Paired mutations in a minibinder against a Rhizobium fredii ProQ/FinO protein

The binder, an 81-residue miniprotein, covered a mostly helical surface of the ProQ/FinO domain-containing protein of Rhizobium fredii, where nonpolar patches lay among charged side chains, many of them arginines. Every statement about binding came from a prediction, and the structures too were computed rather than measured.

Target sequence: MPTAKQRKSPTELFQLLSAKWPAAFNAVEPKPLKIGILRDIRAGQHEMSEEELERALRVHTKTGKYLVSIVAGAPRVDLKGNPSGEVSEADAAGAKGILGARMARE

Starting binder: SNEFATELLKFLSDEDEEVFNHGILQELLQKFRSAVKKLKAAGKNPKKVKRYEKALNAYVDKGFDDEIEEFKEAIRELKNQ

In silico complex, binder last:
Amino acid sequence: MPTAKQRKSPTELFQLLSAKWPAAFNAVEPKPLKIGILRDIRAGQHEMSEEELERALRVHTKTGKYLVSIVAGAPRVDLKGNPSGEVSEADAAGAKGILGARMARE
Amino acid sequence: SNEFATELLKFLSDEDEEVFNHGILQELLQKFRSAVKKLKAAGKNPKKVKRYEKALNAYVDKGFDDEIEEFKEAIRELKNQ
Repeated sequence: MPTAKQRKSPTELFQLLSAKWPAAFNAVEPKPLKIGILRDIRAGQHEMSEEELERALRVHTKTGKYLVSIVAGAPRVDLKGNPSGEVSEADAAGAKGILGARMARE
Repeated sequence: SNEFATELLKFLSDEDEEVFNHGILQELLQKFRSAVKKLKAAGKNPKKVKRYEKALNAYVDKGFDDEIEEFKEAIRELKNQ
């Protein structure tokens, strides 16, 4: 496991994804991502390690802006920005629960 | 029982599930919260209870590698209770 000083930040890692697939990856106005998009990313790039890719997406999908986008019926996007599935009611309720827990502590 | 802990550890190790399945994540986190609440009510391990609550909150708030590993360790300890 590399040291923290030698590792790219989650912001730097997400910028790599956003540069390659701007239609899918936008931190300012995030869209719900396709289930299975990690598989698509692995097939389309070799610059980021598995650990780096997972870390970037984990941080991104836990941001408040991303969680707010997880609304039932909202379309999910693939790497090209095309609709690929929808946000389920269970996922929307889950995202709302996570946001609620954070706000209650703050 | 300890069965939710095994499920949560498997879930946290599955990238597609952990990153995208907010519904199941929330269910499993609620089971973890409930287990910690029971331990807190028992009153025997207040330092562990504080650490487990801190680990859960850090995971929920940030979810970086260190937070995930601390949370997994808390889950493993709870599993063996």

Each round mutated the template, meaning the best binder so far.

Round 1. Glutamate 15, close to the like-charged target Glu54, was changed to proline, and valine 60, backbone hydrogen-bonded with target Arg102, to isoleucine. The predicted effect was to strengthen binding greatly. Pro15 packed against target Leu38 and Glu54, and Ile60 added target Ala101. Charge relief and extra packing may both have helped, and the variant became the template.

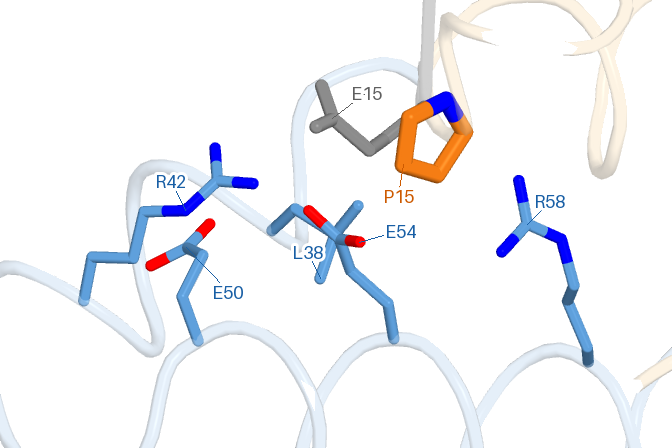
Glutamate 15 to proline near target Leu38 and Glu54, with the old side chain gray, the new one orange and target residues blue. Throughout, dashed lines are the polar contacts of just the one model drawn; the text goes by what most predictions agree on, which may be fewer bonds.

Round 2. Asparagine 21, which grazed target Asp91, was changed to leucine, and asparagine 57, hydrogen-bonded to target Arg105, also to leucine. With these mutations, affinity was expected to fall sharply. No reliable pose emerged, so loss of the hydrogen bond was only a possible cause.

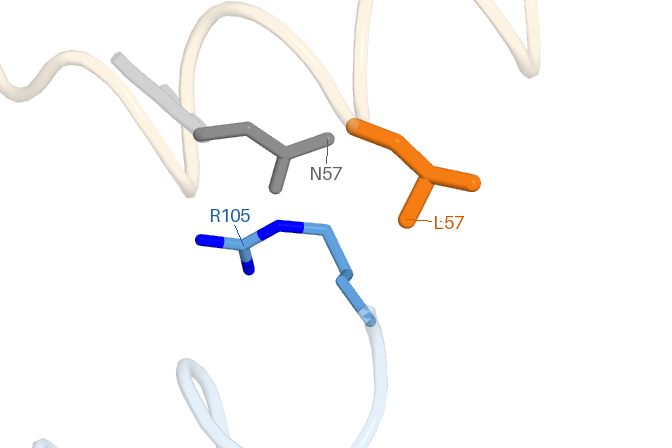
Asparagine 57 to leucine, with target Arg105.

Round 3. Tyrosine 59, hydrogen-bonded to target Lys62, was changed to histidine, and aspartate 65, salt-bridged to target Arg55, to leucine. Modelled binding worsened. His59 had no stable partner, and Leu65 lay against target Glu51 and Arg55, probably a poor substitute for charge pairing.

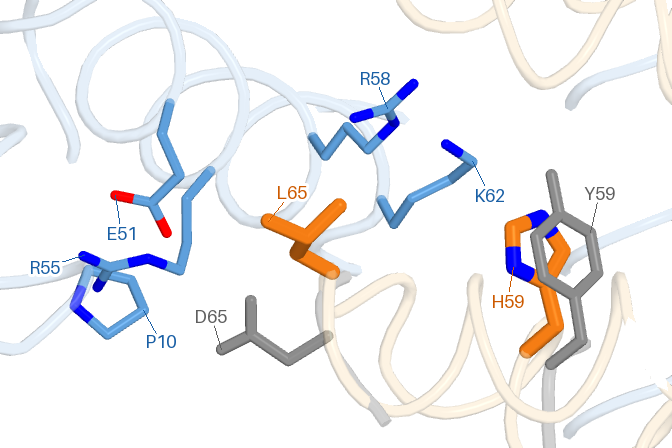
Tyrosine 59 to histidine and aspartate 65 to leucine, with target Glu51, Arg55 and Lys62.

Round 4. Proline 15, resting on target Leu38 and Glu54, was changed to tyrosine, and aspartate 16, which touched Leu38 and paired with target Arg42, to phenylalanine. Against the template, the variant ranked far lower for predicted binding. It could not be placed confidently; perhaps the adjacent rings crowded the site.

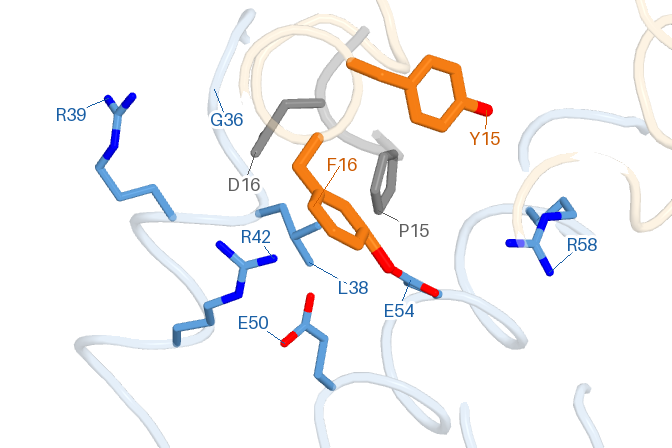
Proline 15 to tyrosine and aspartate 16 to phenylalanine, with target Leu38, Arg42 and Glu54.

Round 5. Aspartate 16, paired with target Arg42, was changed to isoleucine, and aspartate 61, bonded to target Arg102 and Arg105, to glutamate. The variant was predicted to be a much weaker binder. Ile16 only brushed target Arg39, while Glu61 kept the Arg105 salt bridge without the Arg102 backbone bond. Either lost arginine contact could have mattered.

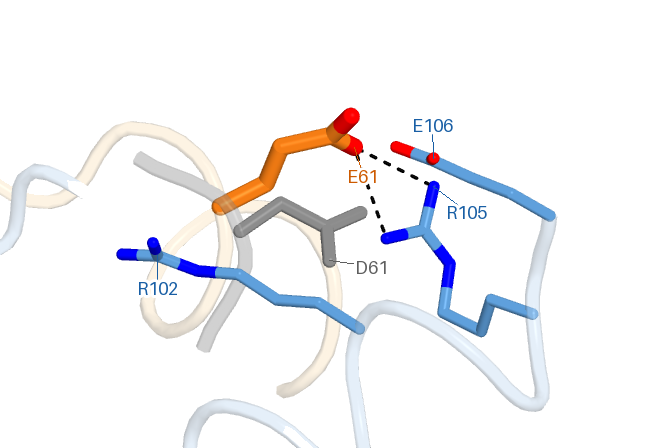
Aspartate 61 to glutamate, with target Arg102 and Arg105.

Round 6. Arginine 33, just reaching target Ala101, was changed to tryptophan, and tyrosine 59, bonded to target Lys62, to aspartate. The result was a large loss of predicted affinity. Neither new residue held a contact, and binder Ile60 left Ala101, suggesting a loosened fourth helix.

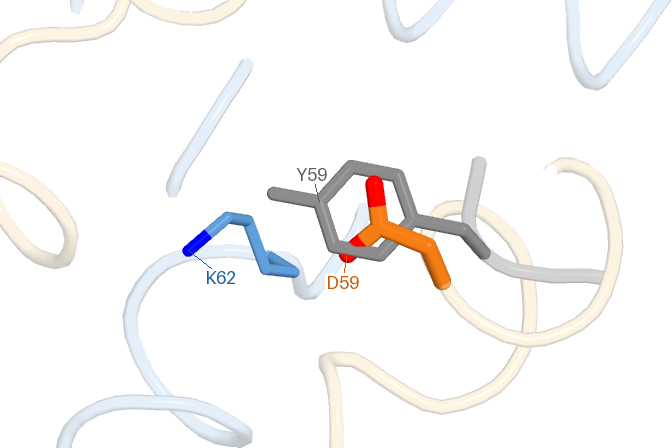
Tyrosine 59 to aspartate, with target Lys62.

Round 7. Histidine 22, nestled among target Leu67, Asp91, Gly94 and Ala95, was changed to lysine, and isoleucine 68, grazing target Arg58, to aspartate. The computed effect was to weaken binding severely. The pose was uncertain, but a flexible, charged chain may have suited the ring's niche poorly.

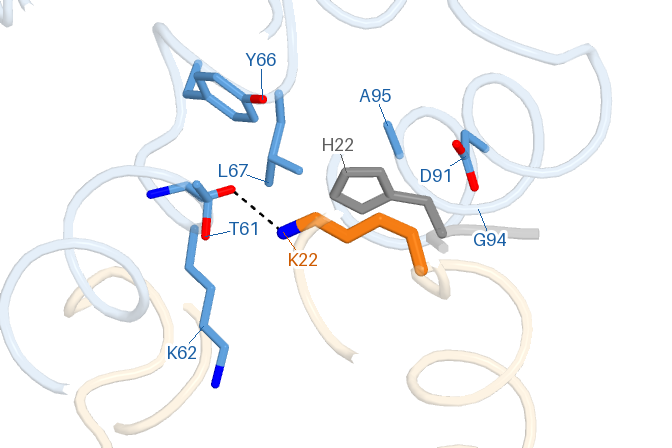
Histidine 22 to lysine, with target Leu67, Asp91, Gly94 and Ala95.

Round 8. Proline 15 was changed back to glutamate and aspartate 16 to tyrosine; both had touched target Leu38, and Asp16 also target Arg42. With this pair, affinity was expected to drop steeply. Glu15 made no lasting contact, Tyr16 skimmed Leu38, and binder Glu18 lost its salt bridge to target Arg58. Losing both arginine pairings plausibly contributed.

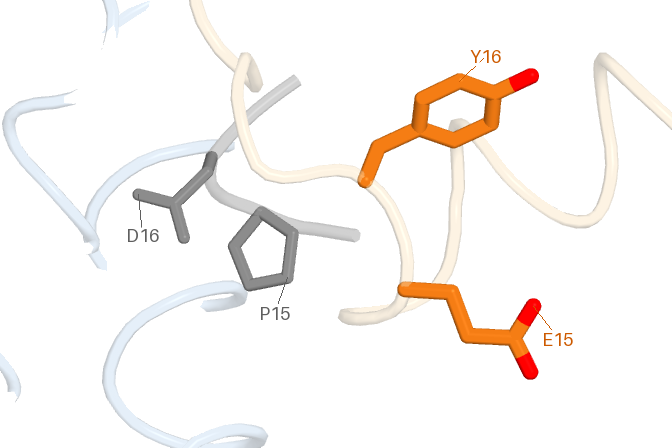
Proline 15 to glutamate and aspartate 16 to tyrosine.

Round 9. Phenylalanine 64, a loop residue lying on target Pro10, Arg58 and Val59, was changed to glycine, and isoleucine 68, at the edge of Arg58, to leucine. Modelled binding improved. Gly64 made little contact, but Leu68 settled against Arg58, and binder Val19 and His22 gained hydrogen bonds with target Thr61. A more flexible loop may have let the helices seat better. Both mutations were carried forward.

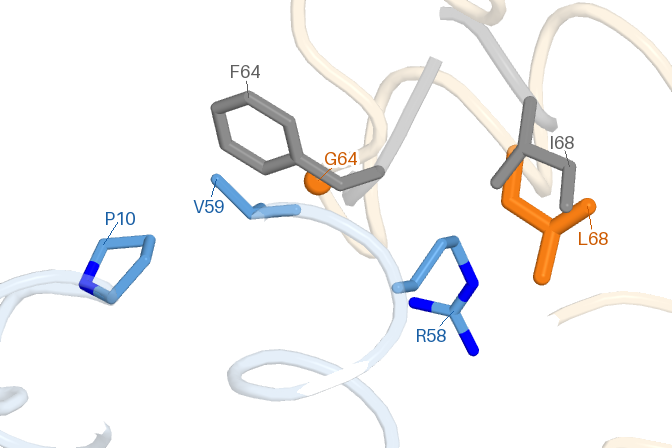
Phenylalanine 64 to glycine and isoleucine 68 to leucine, with target Pro10, Arg58 and Val59.

Round 10. Isoleucine 60, now against target Lys62 and Ile98, was changed to lysine, and leucine 68, on target Arg58, to serine. The variant ranked far below the template in predicted binding. Lys60 brought positive charge near target Arg105, and Ser68 hardly reached Arg58, making repulsion and lost packing likely causes.

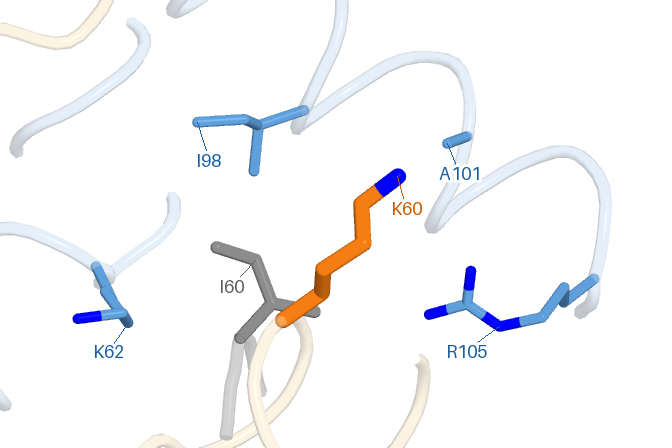
Isoleucine 60 to lysine, with target Lys62, Ile98 and Arg105.

Round 11. Aspartate 16, paired with target Arg42, was changed to proline, and leucine 68, on target Arg58, also to proline. The design was predicted to bind much more weakly. No dependable pose was obtained. Both positions lay in helices, which proline may have distorted.

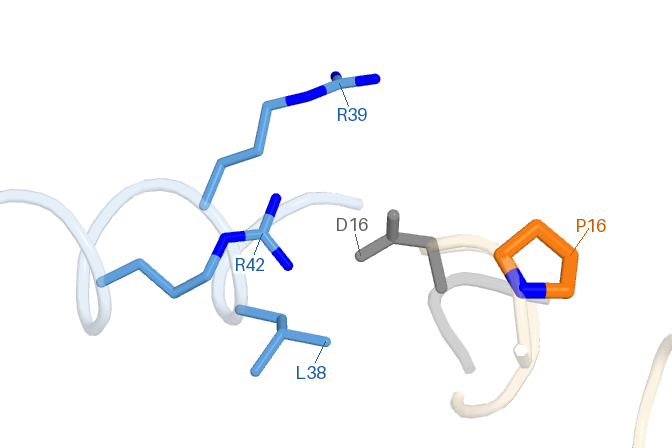
Aspartate 16 to proline, with target Leu38, Arg39 and Arg42.

Round 12. Aspartate 16 was changed to leucine and aspartate 65 to glutamine; their salt-bridge partners had been target Arg42 and Arg7, respectively. A large loss of computed affinity followed. Leu16 met target Leu38 and Gln65 hydrogen-bonded to target Arg58, but these contacts apparently could not replace the charge pairs.

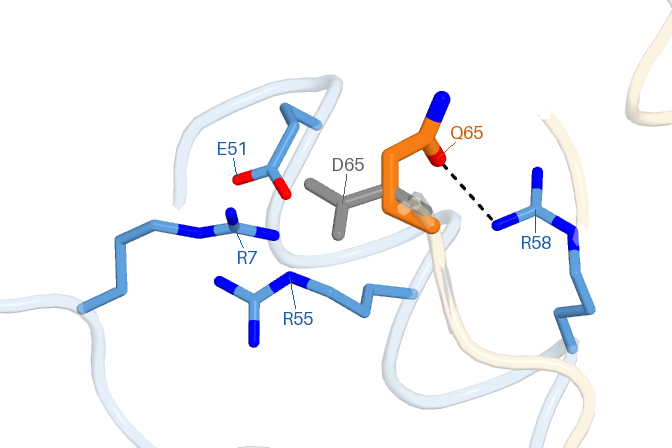
Aspartate 65 to glutamine, with target Arg7, Arg55 and Arg58.

Round 13. Valine 19, against target Leu57, Arg58 and Thr61, was changed to methionine, and glutamine 26, over target Gly94, Gly97 and Ile98, to phenylalanine. The predicted effect was to strengthen binding. Met19 traded Thr61 for target Glu54, while Phe26 kept the same neighbours. Glycines leave a helix face open to a flat ring, which may have helped, although neither mutation was tested alone. Both entered the template.

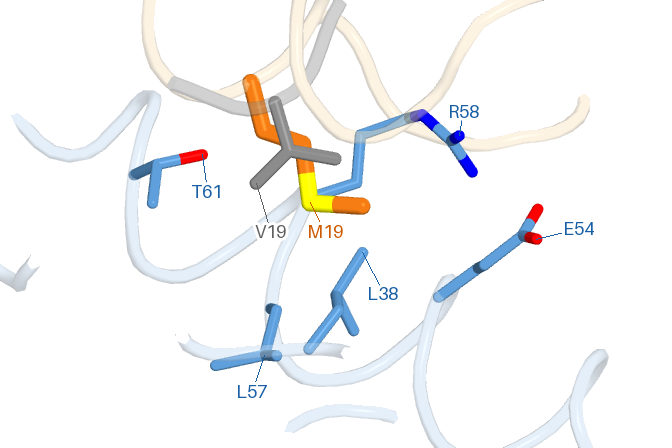
Valine 19 to methionine, with target Glu54, Leu57, Arg58 and Thr61.

Round 14. Phenylalanine 20, packed against target Leu33, Ile37 and Thr61, was changed to serine, and aspartate 61, salt-bridged to target Arg105, also to serine. With both serines, affinity was expected to fall. Ser20 made only glancing contacts, and Ser61 kept just the backbone bond with target Arg102. The vacated nonpolar patch and missing charge were both plausible causes.

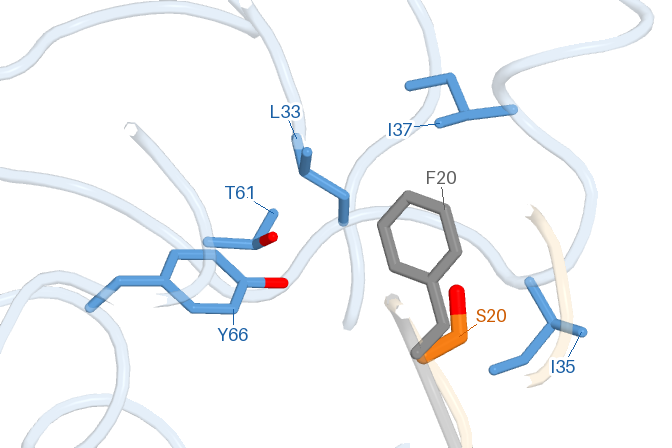
Phenylalanine 20 to serine, with target Leu33, Ile37 and Thr61.

Round 15. Glutamate 18, bridging target Arg58 and Lys62, was changed to alanine, and phenylalanine 26, on target Gly94, Gly97 and Ile98, to tyrosine. Modelled binding worsened. Ala18 had no steady partner and Tyr26 lost Ile98. The missing salt bridges probably mattered, though their share could not be separated.

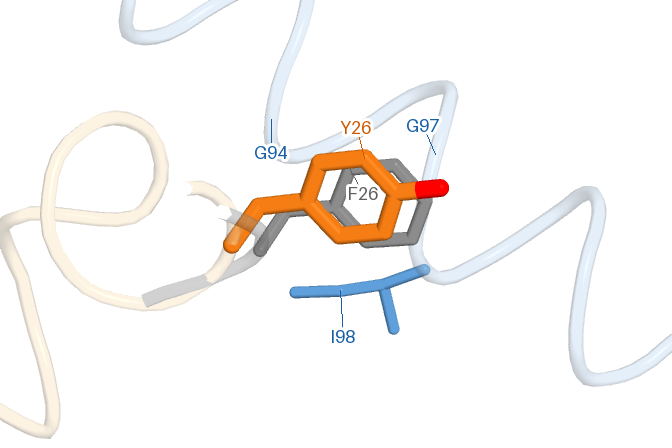
Phenylalanine 26 to tyrosine, with target Gly94, Gly97 and Ile98.

Round 16. Glutamate 17, which had no stable contact, was changed to lysine, and asparagine 21, grazing target Asp91, to glycine. The variant ranked about level with the template for predicted binding. Lys17 stayed free and Gly21 still only brushed Asp91, consistent with peripheral roles. The template was retained.

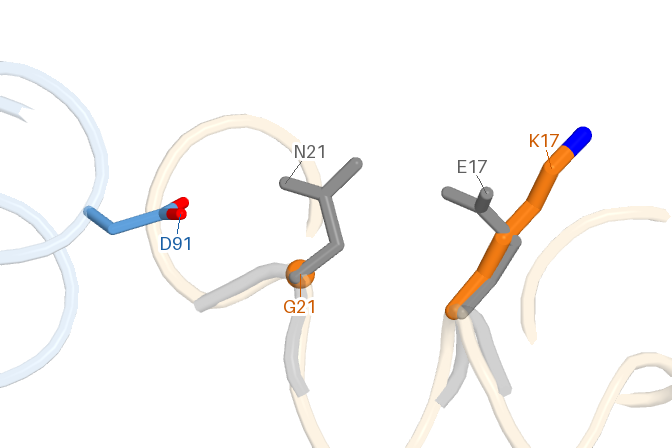
Glutamate 17 to lysine and asparagine 21 to glycine, with target Asp91.

Round 17. Aspartate 16, by now only skimming target Gly36 and Leu38, was changed to glutamate, and methionine 19, on target Glu54, Leu57 and Arg58, to isoleucine. The variant was predicted to bind about as well as the template. Glu16 leaned on Leu38 and Ile19 added target Thr61. Preserving acidic and nonpolar character, respectively, probably explained the tolerance. Neither mutation was kept.

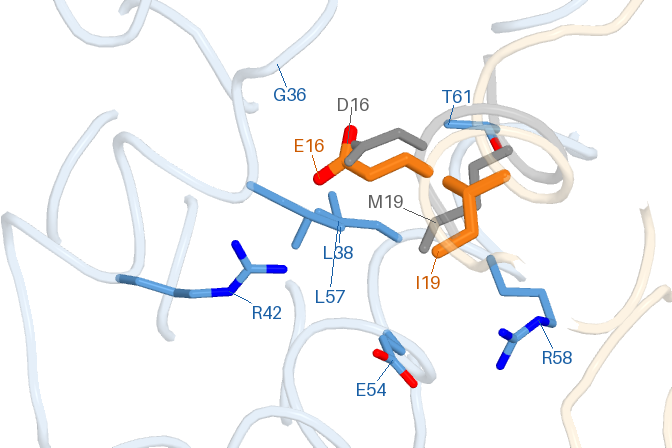
Aspartate 16 to glutamate and methionine 19 to isoleucine, with target Leu38, Leu57, Arg58 and Thr61.

The best design was that of round 13, which ranked far above the start in predicted binding and had a confidently modelled interface. It carried Pro15, Met19, Phe26, Ile60, Gly64 and Leu68.

Final binder: SNEFATELLKFLSDPDEEMFNHGILFELLQKFRSAVKKLKAAGKNPKKVKRYEKALNAYIDKGGDDELEEFKEAIRELKNQ

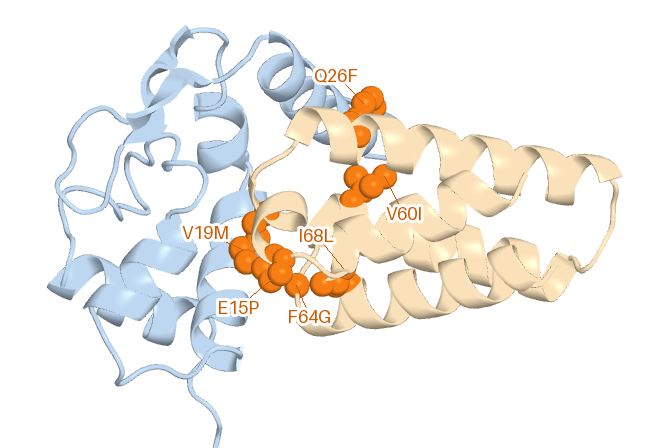
The final complex, with the target pale blue, the binder pale orange and side chains differing from the start as orange spheres.

Although paired mutations left individual contributions uncertain, the predictions favored nonpolar binder side chains at the main packing sites: methionine or isoleucine at 19 against target Leu57 and Arg58, phenylalanine at 20 on target Leu33 and Ile37, and phenylalanine at 26 over target Gly94 and Gly97. They also favored binder His22 beside target Asp91, Pro15 by target Glu54, Ile60 by target Ala101, and Leu68 on target Arg58 together with glycine in the binder's loop at 64.

Around these sites, the predictions favored acidic binder residues at 16, 18, 61 and 65 facing the target's basic side chains, with Asn57 and Tyr59 retained on the binder. Changes to avoid, as judged from the lower-ranked pairs, included removing those acids, adding lysine at 22 or 60, shrinking 20 or 68, and placing aromatic rings at 15 and 16 or prolines at 16 and 68.